Biochemist: A helical methionine, surrounded by the binder's aromatic rings, marks this site on the DUF4760 domain-containing protein from Escherichia coli.

The target sequence is: MQYIESLHTLKQVHRSGKSFRSYVFPCDGCIITDEEMAERRKFQYILNFYERVAVSIREGIYDEKMIKRTSYTTVVETYDIAEPLIKAIRESINSDTTYQEFEWLVRRWKANPLRKNESEFK

The starting nanobody is: QVQLVESGGGPVEAGGSLRLSCAASGRTSSIFSIAWFRQAPGKEREFLSVLFWREGAISIADSVKGRFTMSRDPAKITVYLQMNGLKPEDTAVYYCAADSDFNYDDYRDPDRYDDWGQGTQVTVSS

Modelled complex:
């Protein structure tokens, strides 16, 4: 519900062509609408969601192979869409580490992509 | 952590204007947002506006939209609340508050904010 809505909003903004940087840095002193604030909360929700998933994988709480087999494309594509947003957020709060676990997971999965099963399937 | 000092309060006639200032000092590099609240006697603190410091974005409460505006001076690490068309109902102690957490949730909730100023009294006479 909140996950689906947040992911949908991220993808809609991406498809619109509007810069994710402009959501972080709209202009000095700009008054933003309640709708625009809701979009920011949705972006934060989806990024925090994948950050927690990534930590849970790193710490062995989640079965990485199971999650990779079911979610590889969604995780990688979501990061690729959100990367400009993550960079802008890091700049806005002067942090090199914000969402670094999501980044780590995506880099790790890109280094060993999901392969088609080559077993003796019958 | 962050020290905040409000100024610019005082008596004003109905229909008049005031500009409040909130100067920040201390660990100001940690500031994510600065907000204005007010509290009338016997009432809870009321959210007025928030500025997301490095982003420059502002949200203003519907109750004062069109009459109050917020701005900043990055060189002085100061935020302002410009109050126009003042009414006796605006009589209150006005507070600024700062938060260091990267979070867009609950910015209207006073409990979110870690550092508070002492407040400045605004009194609007009829």
């Amino acid at each position: 519900m909140q996950y689906i809505e947040s992911l949908h909003t991220l993808k809609q903004v991406h498809r619109s062509g509007k810069s994710f940087r402009s959501y972080v840095f709209p202009c000095d002193g700009c008054i933003i609408t309640d709708e625009e604030m809701a979009e920011r909360r949705k972006f934060q929700y989806i990024l925090n969601f994948y950050e927690r998933v990534a930590v849970s994988i790193r710490e062995g709480i989640y079965d990485e192979k199971m999650i990779k087999r079911t979610s590889y494309t969604t995780v990688v594509e979501t990061y690729d869409i959100a990367e400009p947003l993550i960079k802008a957020i890091r700049e806005s709060i002067n942090s090199d580490t914000t969402y670094q676990e999501f980044e780590w997971l995506v880099r790790r999965w890109k280094a060993n992509p999901l392969r088609k099963n080559e077993s003796e399937f019958k | 952590q962050v020290q905040l000092v409000e100024s610019g309060g005082g008596p004003v006639e109905a229909g008049g204007s005031l500009r409040l200032s909130c100067a920040a000092s201390g660990r100001t590099s940690s500031i994510f947002s600065i907000a204005w609240f007010r509290q009338a006697p016997g009432k809870e603190r009321e959210f007025l506006s928030v500025l997301f410091w490095r982003e420059g974005a502002i949200s203003i409460a519907d109750s004062v939209k069109g009459r109050f505006t917020m701005s900043r001076d990055p060189a002085k690490i100061t935020v302002y609340l410009q109050m126009n068309g003042l009414k006796p109902e605006d009589t209150a102690v006005y507070y600024c508050a700062a938060d260091s957490d990267f979070n867009y949730d609950d910015y209207r909730d006073p409990d979110r904010y870690d550092d508070w100023g002492q407040g400045t009294q605004v009194t609007v006479s009829s």

How do they meet?

Structural biologist: All the structures and binding outcomes here are computed, not measured. Numbering runs sequentially along each chain, without an antibody scheme. That methionine is target Met37. The binder's CDR2 pairs backbone to backbone with the target loop from Gly29 to Ile32, while CDR3 lies along the helix from Asp34 to Gln44 and reaches across to Ile89 and Ile93.

Biochemist: Is Gly56Ser with Arg108Ala a binder design I'd regret ordering?

Structural biologist: Probably; predicted binding gets far worse. In CDR2, Gly56 makes a backbone hydrogen bond with target Gly29, and in CDR3, Arg108 forms a salt bridge with target Asp34. The variant cannot be placed reliably. Serine may strain a backbone shape that suits glycine, and alanine removes a charge, but I can't separate the effects. The start remains the incumbent, our best so far.

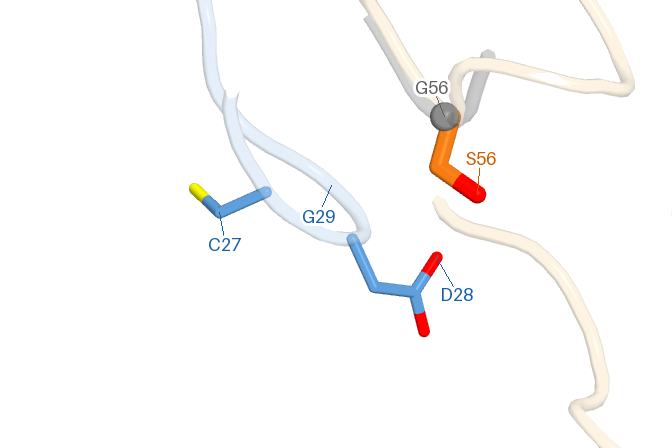
Gly56Ser is laid onto the earlier pose, with the old residue gray, the new one orange, and target Cys27, Asp28 and Gly29 blue. Only one of the repeated predictions is pictured each time, with dashes for its possible hydrogen bonds; the text counts only contacts that most of the models share.

Biochemist: Does Tyr104Ser compromise recognition of the target?

Structural biologist: Yes, severely, in the prediction. This CDR3 tyrosine rests against target Met37 and Arg40, and its backbone hydrogen-bonds to Gln44. With serine, no convincing complex emerges. Serine could still offer the backbone bond, so I infer that the ring's broad surface matters. Tyrosine stays.

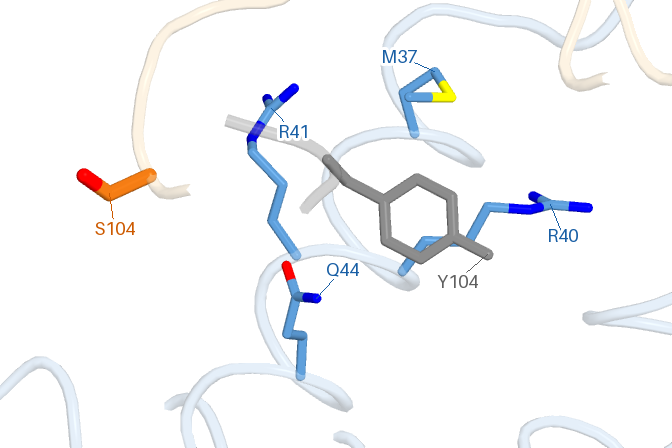
Tyr104Ser is overlaid on the earlier pose beside target Met37, Arg40, Arg41 and Gln44.

Biochemist: Is the Asp106Gly variant predicted to bind more strongly?

Structural biologist: Yes, it is, and it becomes the incumbent. Neither residue at this CDR3 position keeps a lasting contact with the target, but binder Tyr104 and Asp105 now lean against target Arg41. Glycine's flexibility may let its neighbours settle onto the helix.

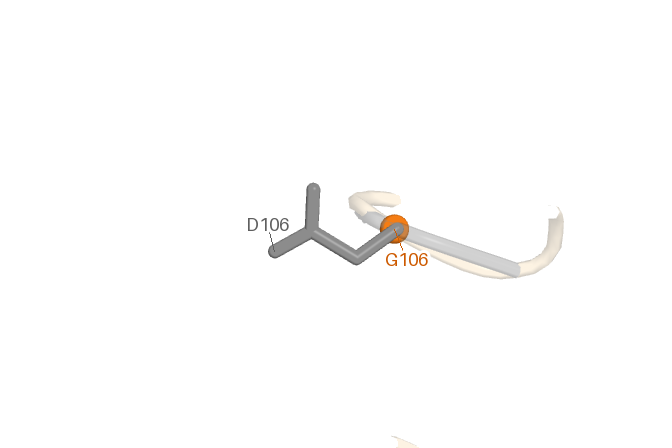
Asp106Gly is shown with no target residue near enough to draw.

Biochemist: Would I regret adding Ser59Tyr?

Structural biologist: No, modelled binding improves, and the change carries forward. The CDR2 serine only grazes target Ile32, whereas tyrosine lies against Thr33, Asp34 and Met37 and hydrogen-bonds to Asp34. Binder Tyr107 also gains a hydrogen bond to target Arg41. These gains apparently outweigh binder Tyr104 leaving Met37 and binder Arg108 losing its salt bridge to Asp34.

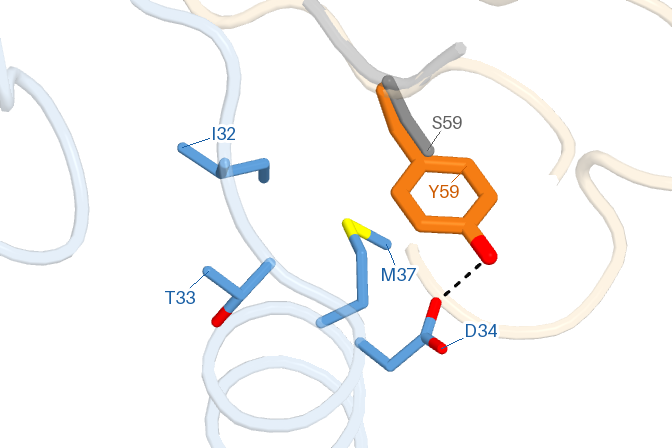
Ser59Tyr appears with target Ile32, Thr33, Asp34 and Met37.

Biochemist: Do Glu55Arg and Asp105Tyr together compromise recognition?

Structural biologist: Yes, predicted recognition suffers badly, so neither is kept. In the incumbent, CDR2's Glu55 touches target Val24 and Ser92 and forms a salt bridge with Arg40, while CDR3's Asp105 pairs with target Arg41. The variant finds no dependable placement. Removing both acids and putting a positive charge near those arginines plausibly explains it, though each change's share is unknown.

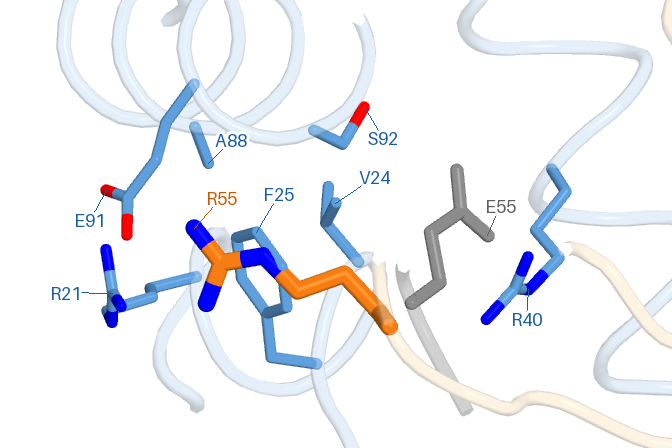
Glu55Arg is laid onto the earlier pose near target Arg21, Val24, Arg40 and Ser92.

Biochemist: Is Arg54Asn expected to strengthen binding?

Structural biologist: No, it is predicted to be comparable, and the incumbent stands. Both residues at this CDR2 position touch target Ser92. Asparagine adds a hydrogen bond to that serine's backbone, perhaps merely replacing one to water.

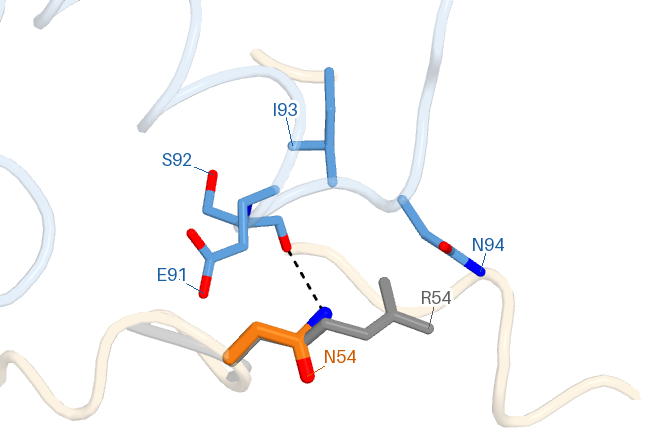
Arg54Asn is shown beside target Glu91, Ser92, Ile93 and Asn94.

Biochemist: Is Arg54Lys with Ile58Leu an order I'd regret?

Structural biologist: Probably; computed binding gets worse, and both are dropped. Lysine still touches target Ser92. Leucine, also in CDR2, keeps isoleucine's packing against target Gly29 and Ile31 and its backbone hydrogen bonds with Cys30 and Ile32. The contacts don't explain the decline.

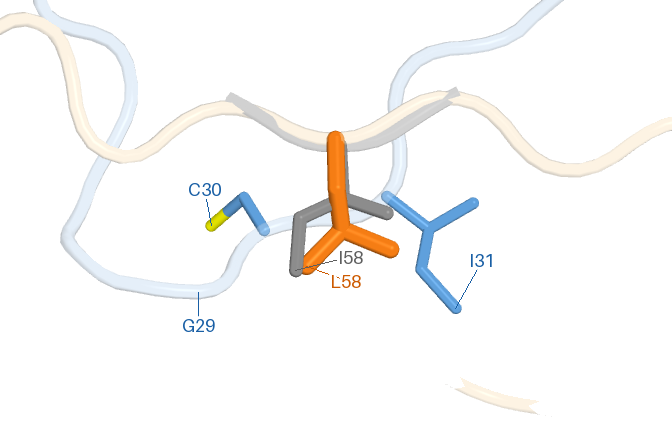
Ile58Leu appears against target Gly29, Cys30 and Ile31.

Biochemist: Does Ile58Tyr with Tyr104Ser compromise recognition?

Structural biologist: Yes, modelled recognition is far poorer, so the incumbent holds. Binder Tyr58 preserves the loop contacts and adds packing against target Cys30. Binder Ser104 hydrogen-bonds to target Gln44 through backbone and side chain, but loses the ring's packing against Arg40, Arg41 and Gln44. Other contacts shift both ways; for instance, binder Phe102 leaves target Tyr99. I suspect the serine, given its earlier showing alone, although that doesn't clear Tyr58.

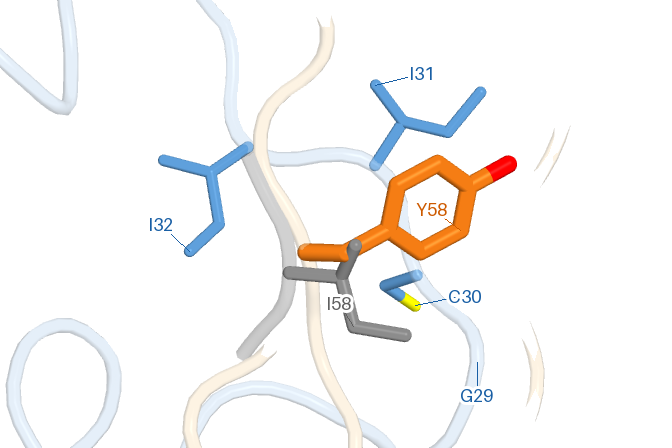
Ile58Tyr is shown with target Gly29, Cys30, Ile31 and Ile32.

Biochemist: Is a design with Arg54Asp and Arg108His predicted to bind more strongly?

Structural biologist: No, it is expected to bind far more weakly, and we keep neither change. Binder Arg54 touches target Ser92, while Arg108 has no stable partner in the incumbent. Aspartate might be repelled by nearby target Glu91, but with paired changes and no trustworthy pose, that is conjecture.

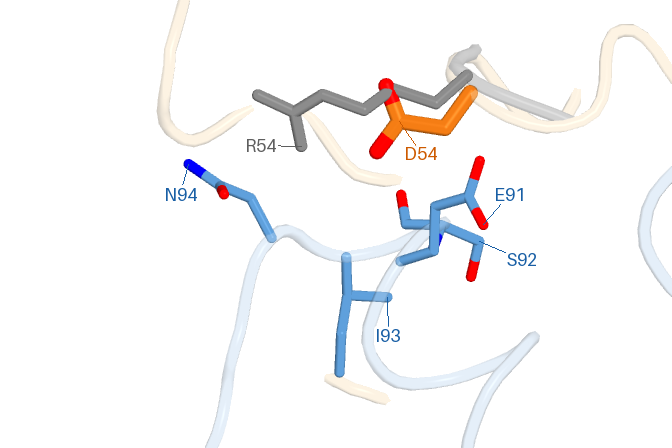
Arg54Asp is overlaid on the earlier pose beside target Glu91, Ser92, Ile93 and Asn94.

Biochemist: Would I regret ordering Arg54Asn with Tyr104Trp?

Structural biologist: No, predicted binding improves, and both enter the incumbent. Tryptophan keeps the contacts with target Arg40 and Gln44, including the backbone hydrogen bond, and exchanges Arg41 for hydrophobic Val24, Leu85 and Ile89. Binder Asn54 again bonds to the backbone of target Ser92, and framework Lys65 gains a salt bridge with target Asp34. Meanwhile, binder Glu55 leaves Ser92, and binder Phe102 loses its backbone bond to Gln44. Since Arg54Asn alone is neutral, tryptophan probably drives the gain by burying more nonpolar surface.

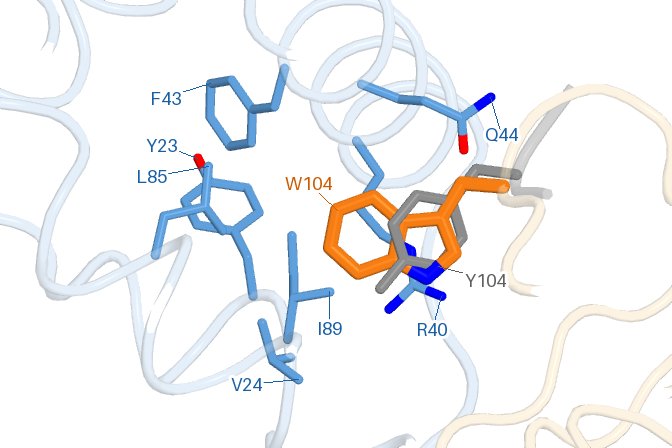
Tyr104Trp appears among target Val24, Arg40, Gln44, Leu85 and Ile89.

Biochemist: Do Gly56Met and Phe102Leu compromise recognition?

Structural biologist: Yes, computed recognition falls sharply, leaving the incumbent in place. Binder Gly56 pairs with target Gly29, and CDR3's Phe102 nestles among target Gln44, Ile89, Ile93 and Tyr99. The variant's position is too uncertain to read. Methionine could distort the loop pairing, leucine could underfill the ring's space, or both.

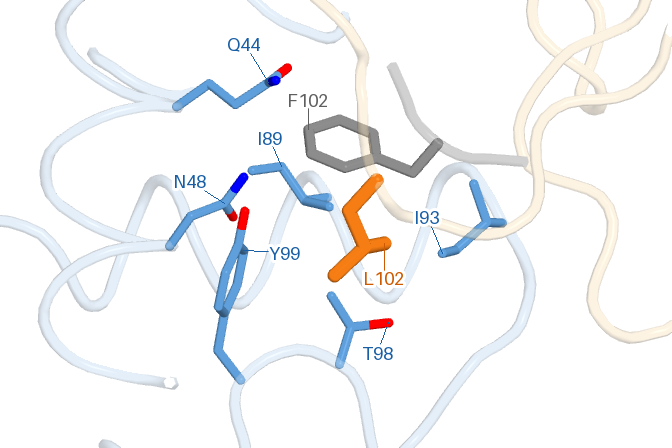
Phe102Leu is laid onto the earlier pose among target Gln44, Ile89, Ile93 and Tyr99.

Biochemist: Is Gly56Ala with Tyr59Met predicted to bind more strongly?

Structural biologist: No, the prediction is much weaker binding, with no credible pose, so both are discarded. Binder Tyr59 rests on target Asp34 and Met37, and methionine lacks its hydroxyl for bonding to Asp34. Alanine may disturb the pairing with target Gly29. Serine, methionine and alanine at binder position 56 all accompany large losses, but always alongside another change.

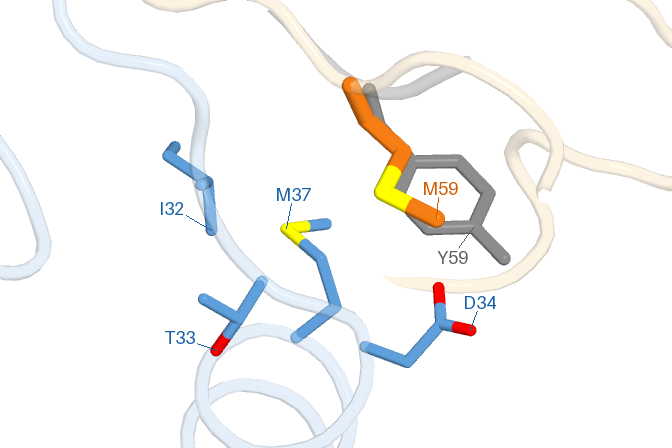
Tyr59Met is overlaid on the earlier pose near target Ile32, Thr33, Asp34 and Met37.

Biochemist: Is Phe102Ile alone something I'd regret?

Structural biologist: Probably; modelled binding gets far worse, so phenylalanine stays. Isoleucine still touches target Gln44 and Ile89 but misses Ile93 and Tyr99, and binder Lys65 loses its salt bridge with target Asp34. A shorter, branched side chain seems unable to span this patch.

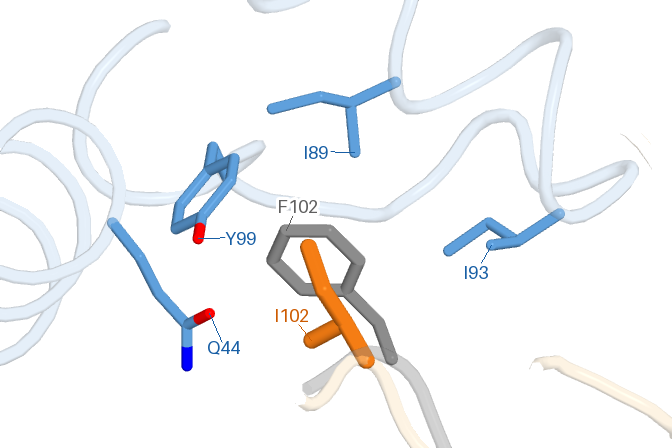
Phe102Ile is shown with target Gln44, Ile89, Ile93 and Tyr99.

Biochemist: Does Ile58Leu by itself compromise recognition?

Structural biologist: No, predicted recognition is essentially unaffected, and the incumbent remains. The packing and backbone bonds along the target loop persist, and binder Phe52 gains contact with target Ile32. This points toward Arg54Lys in the earlier pairing, although the surrounding design now differs.

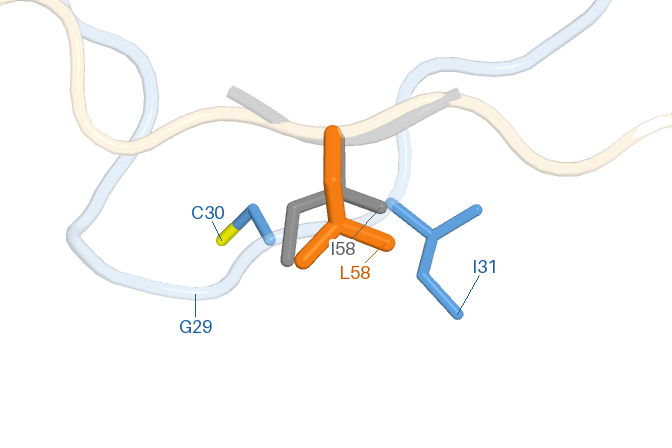
Ile58Leu is drawn beside target Gly29, Cys30 and Ile31.

Biochemist: Is Ile58Met expected to bind more strongly?

Structural biologist: No, computed binding is comparable, so isoleucine stays. Methionine makes the same loop contacts, and binder Phe52 again reaches target Ile32. Position 58 probably works largely through its backbone, which these similarly sized hydrophobic residues all support.

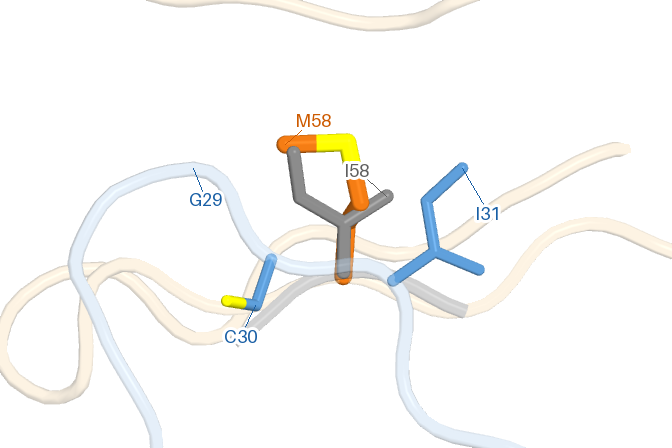
Ile58Met is drawn beside target Gly29, Cys30 and Ile31.

Biochemist: Which design comes out best overall?

Structural biologist: The one carrying Arg54Asn, Ser59Tyr, Tyr104Trp and Asp106Gly. It is predicted to bind far better than the start, with a confidently modelled interface.

Its sequence is: QVQLVESGGGPVEAGGSLRLSCAASGRTSSIFSIAWFRQAPGKEREFLSVLFWNEGAIYIADSVKGRFTMSRDPAKITVYLQMNGLKPEDTAVYYCAADSDFNWDGYRDPDRYDDWGQGTQVTVSS

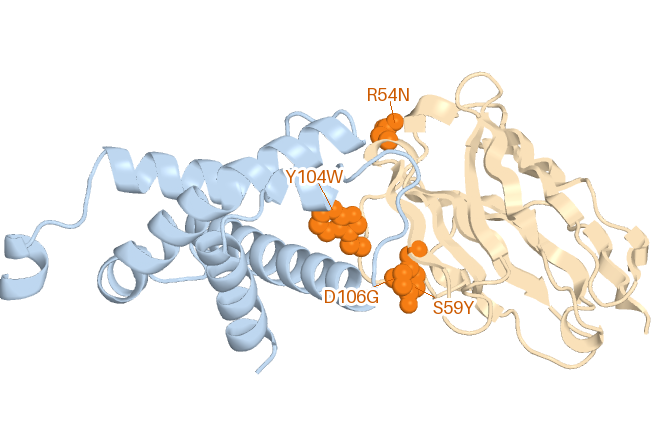
The whole final complex shows the target in pale blue and the binder in pale orange, with side chains that differ from the start as orange spheres.

Biochemist: So what does this target want from a binder?

Structural biologist: The predictions favor large aromatics in CDR3: Phe102 reaching target Ile93 and Tyr99, and Trp104 reaching target Val24, Leu85 and Ile89, with glycine nearby at binder position 106. In CDR2, they favor Tyr59 against target Asp34 and Met37, and backbone pairing with the target loop through Gly56 and position 58, where isoleucine, leucine or methionine serves. Binder position 54 accepts arginine or asparagine.

They argue most directly against serine at binder position 104 and isoleucine at 102. More tentatively, because the evidence comes from paired changes, they favor leaving Gly56 alone, avoiding lysine or aspartate at 54, and keeping the binder's acidic Glu55 and Asp105 opposite target Arg40 and Arg41.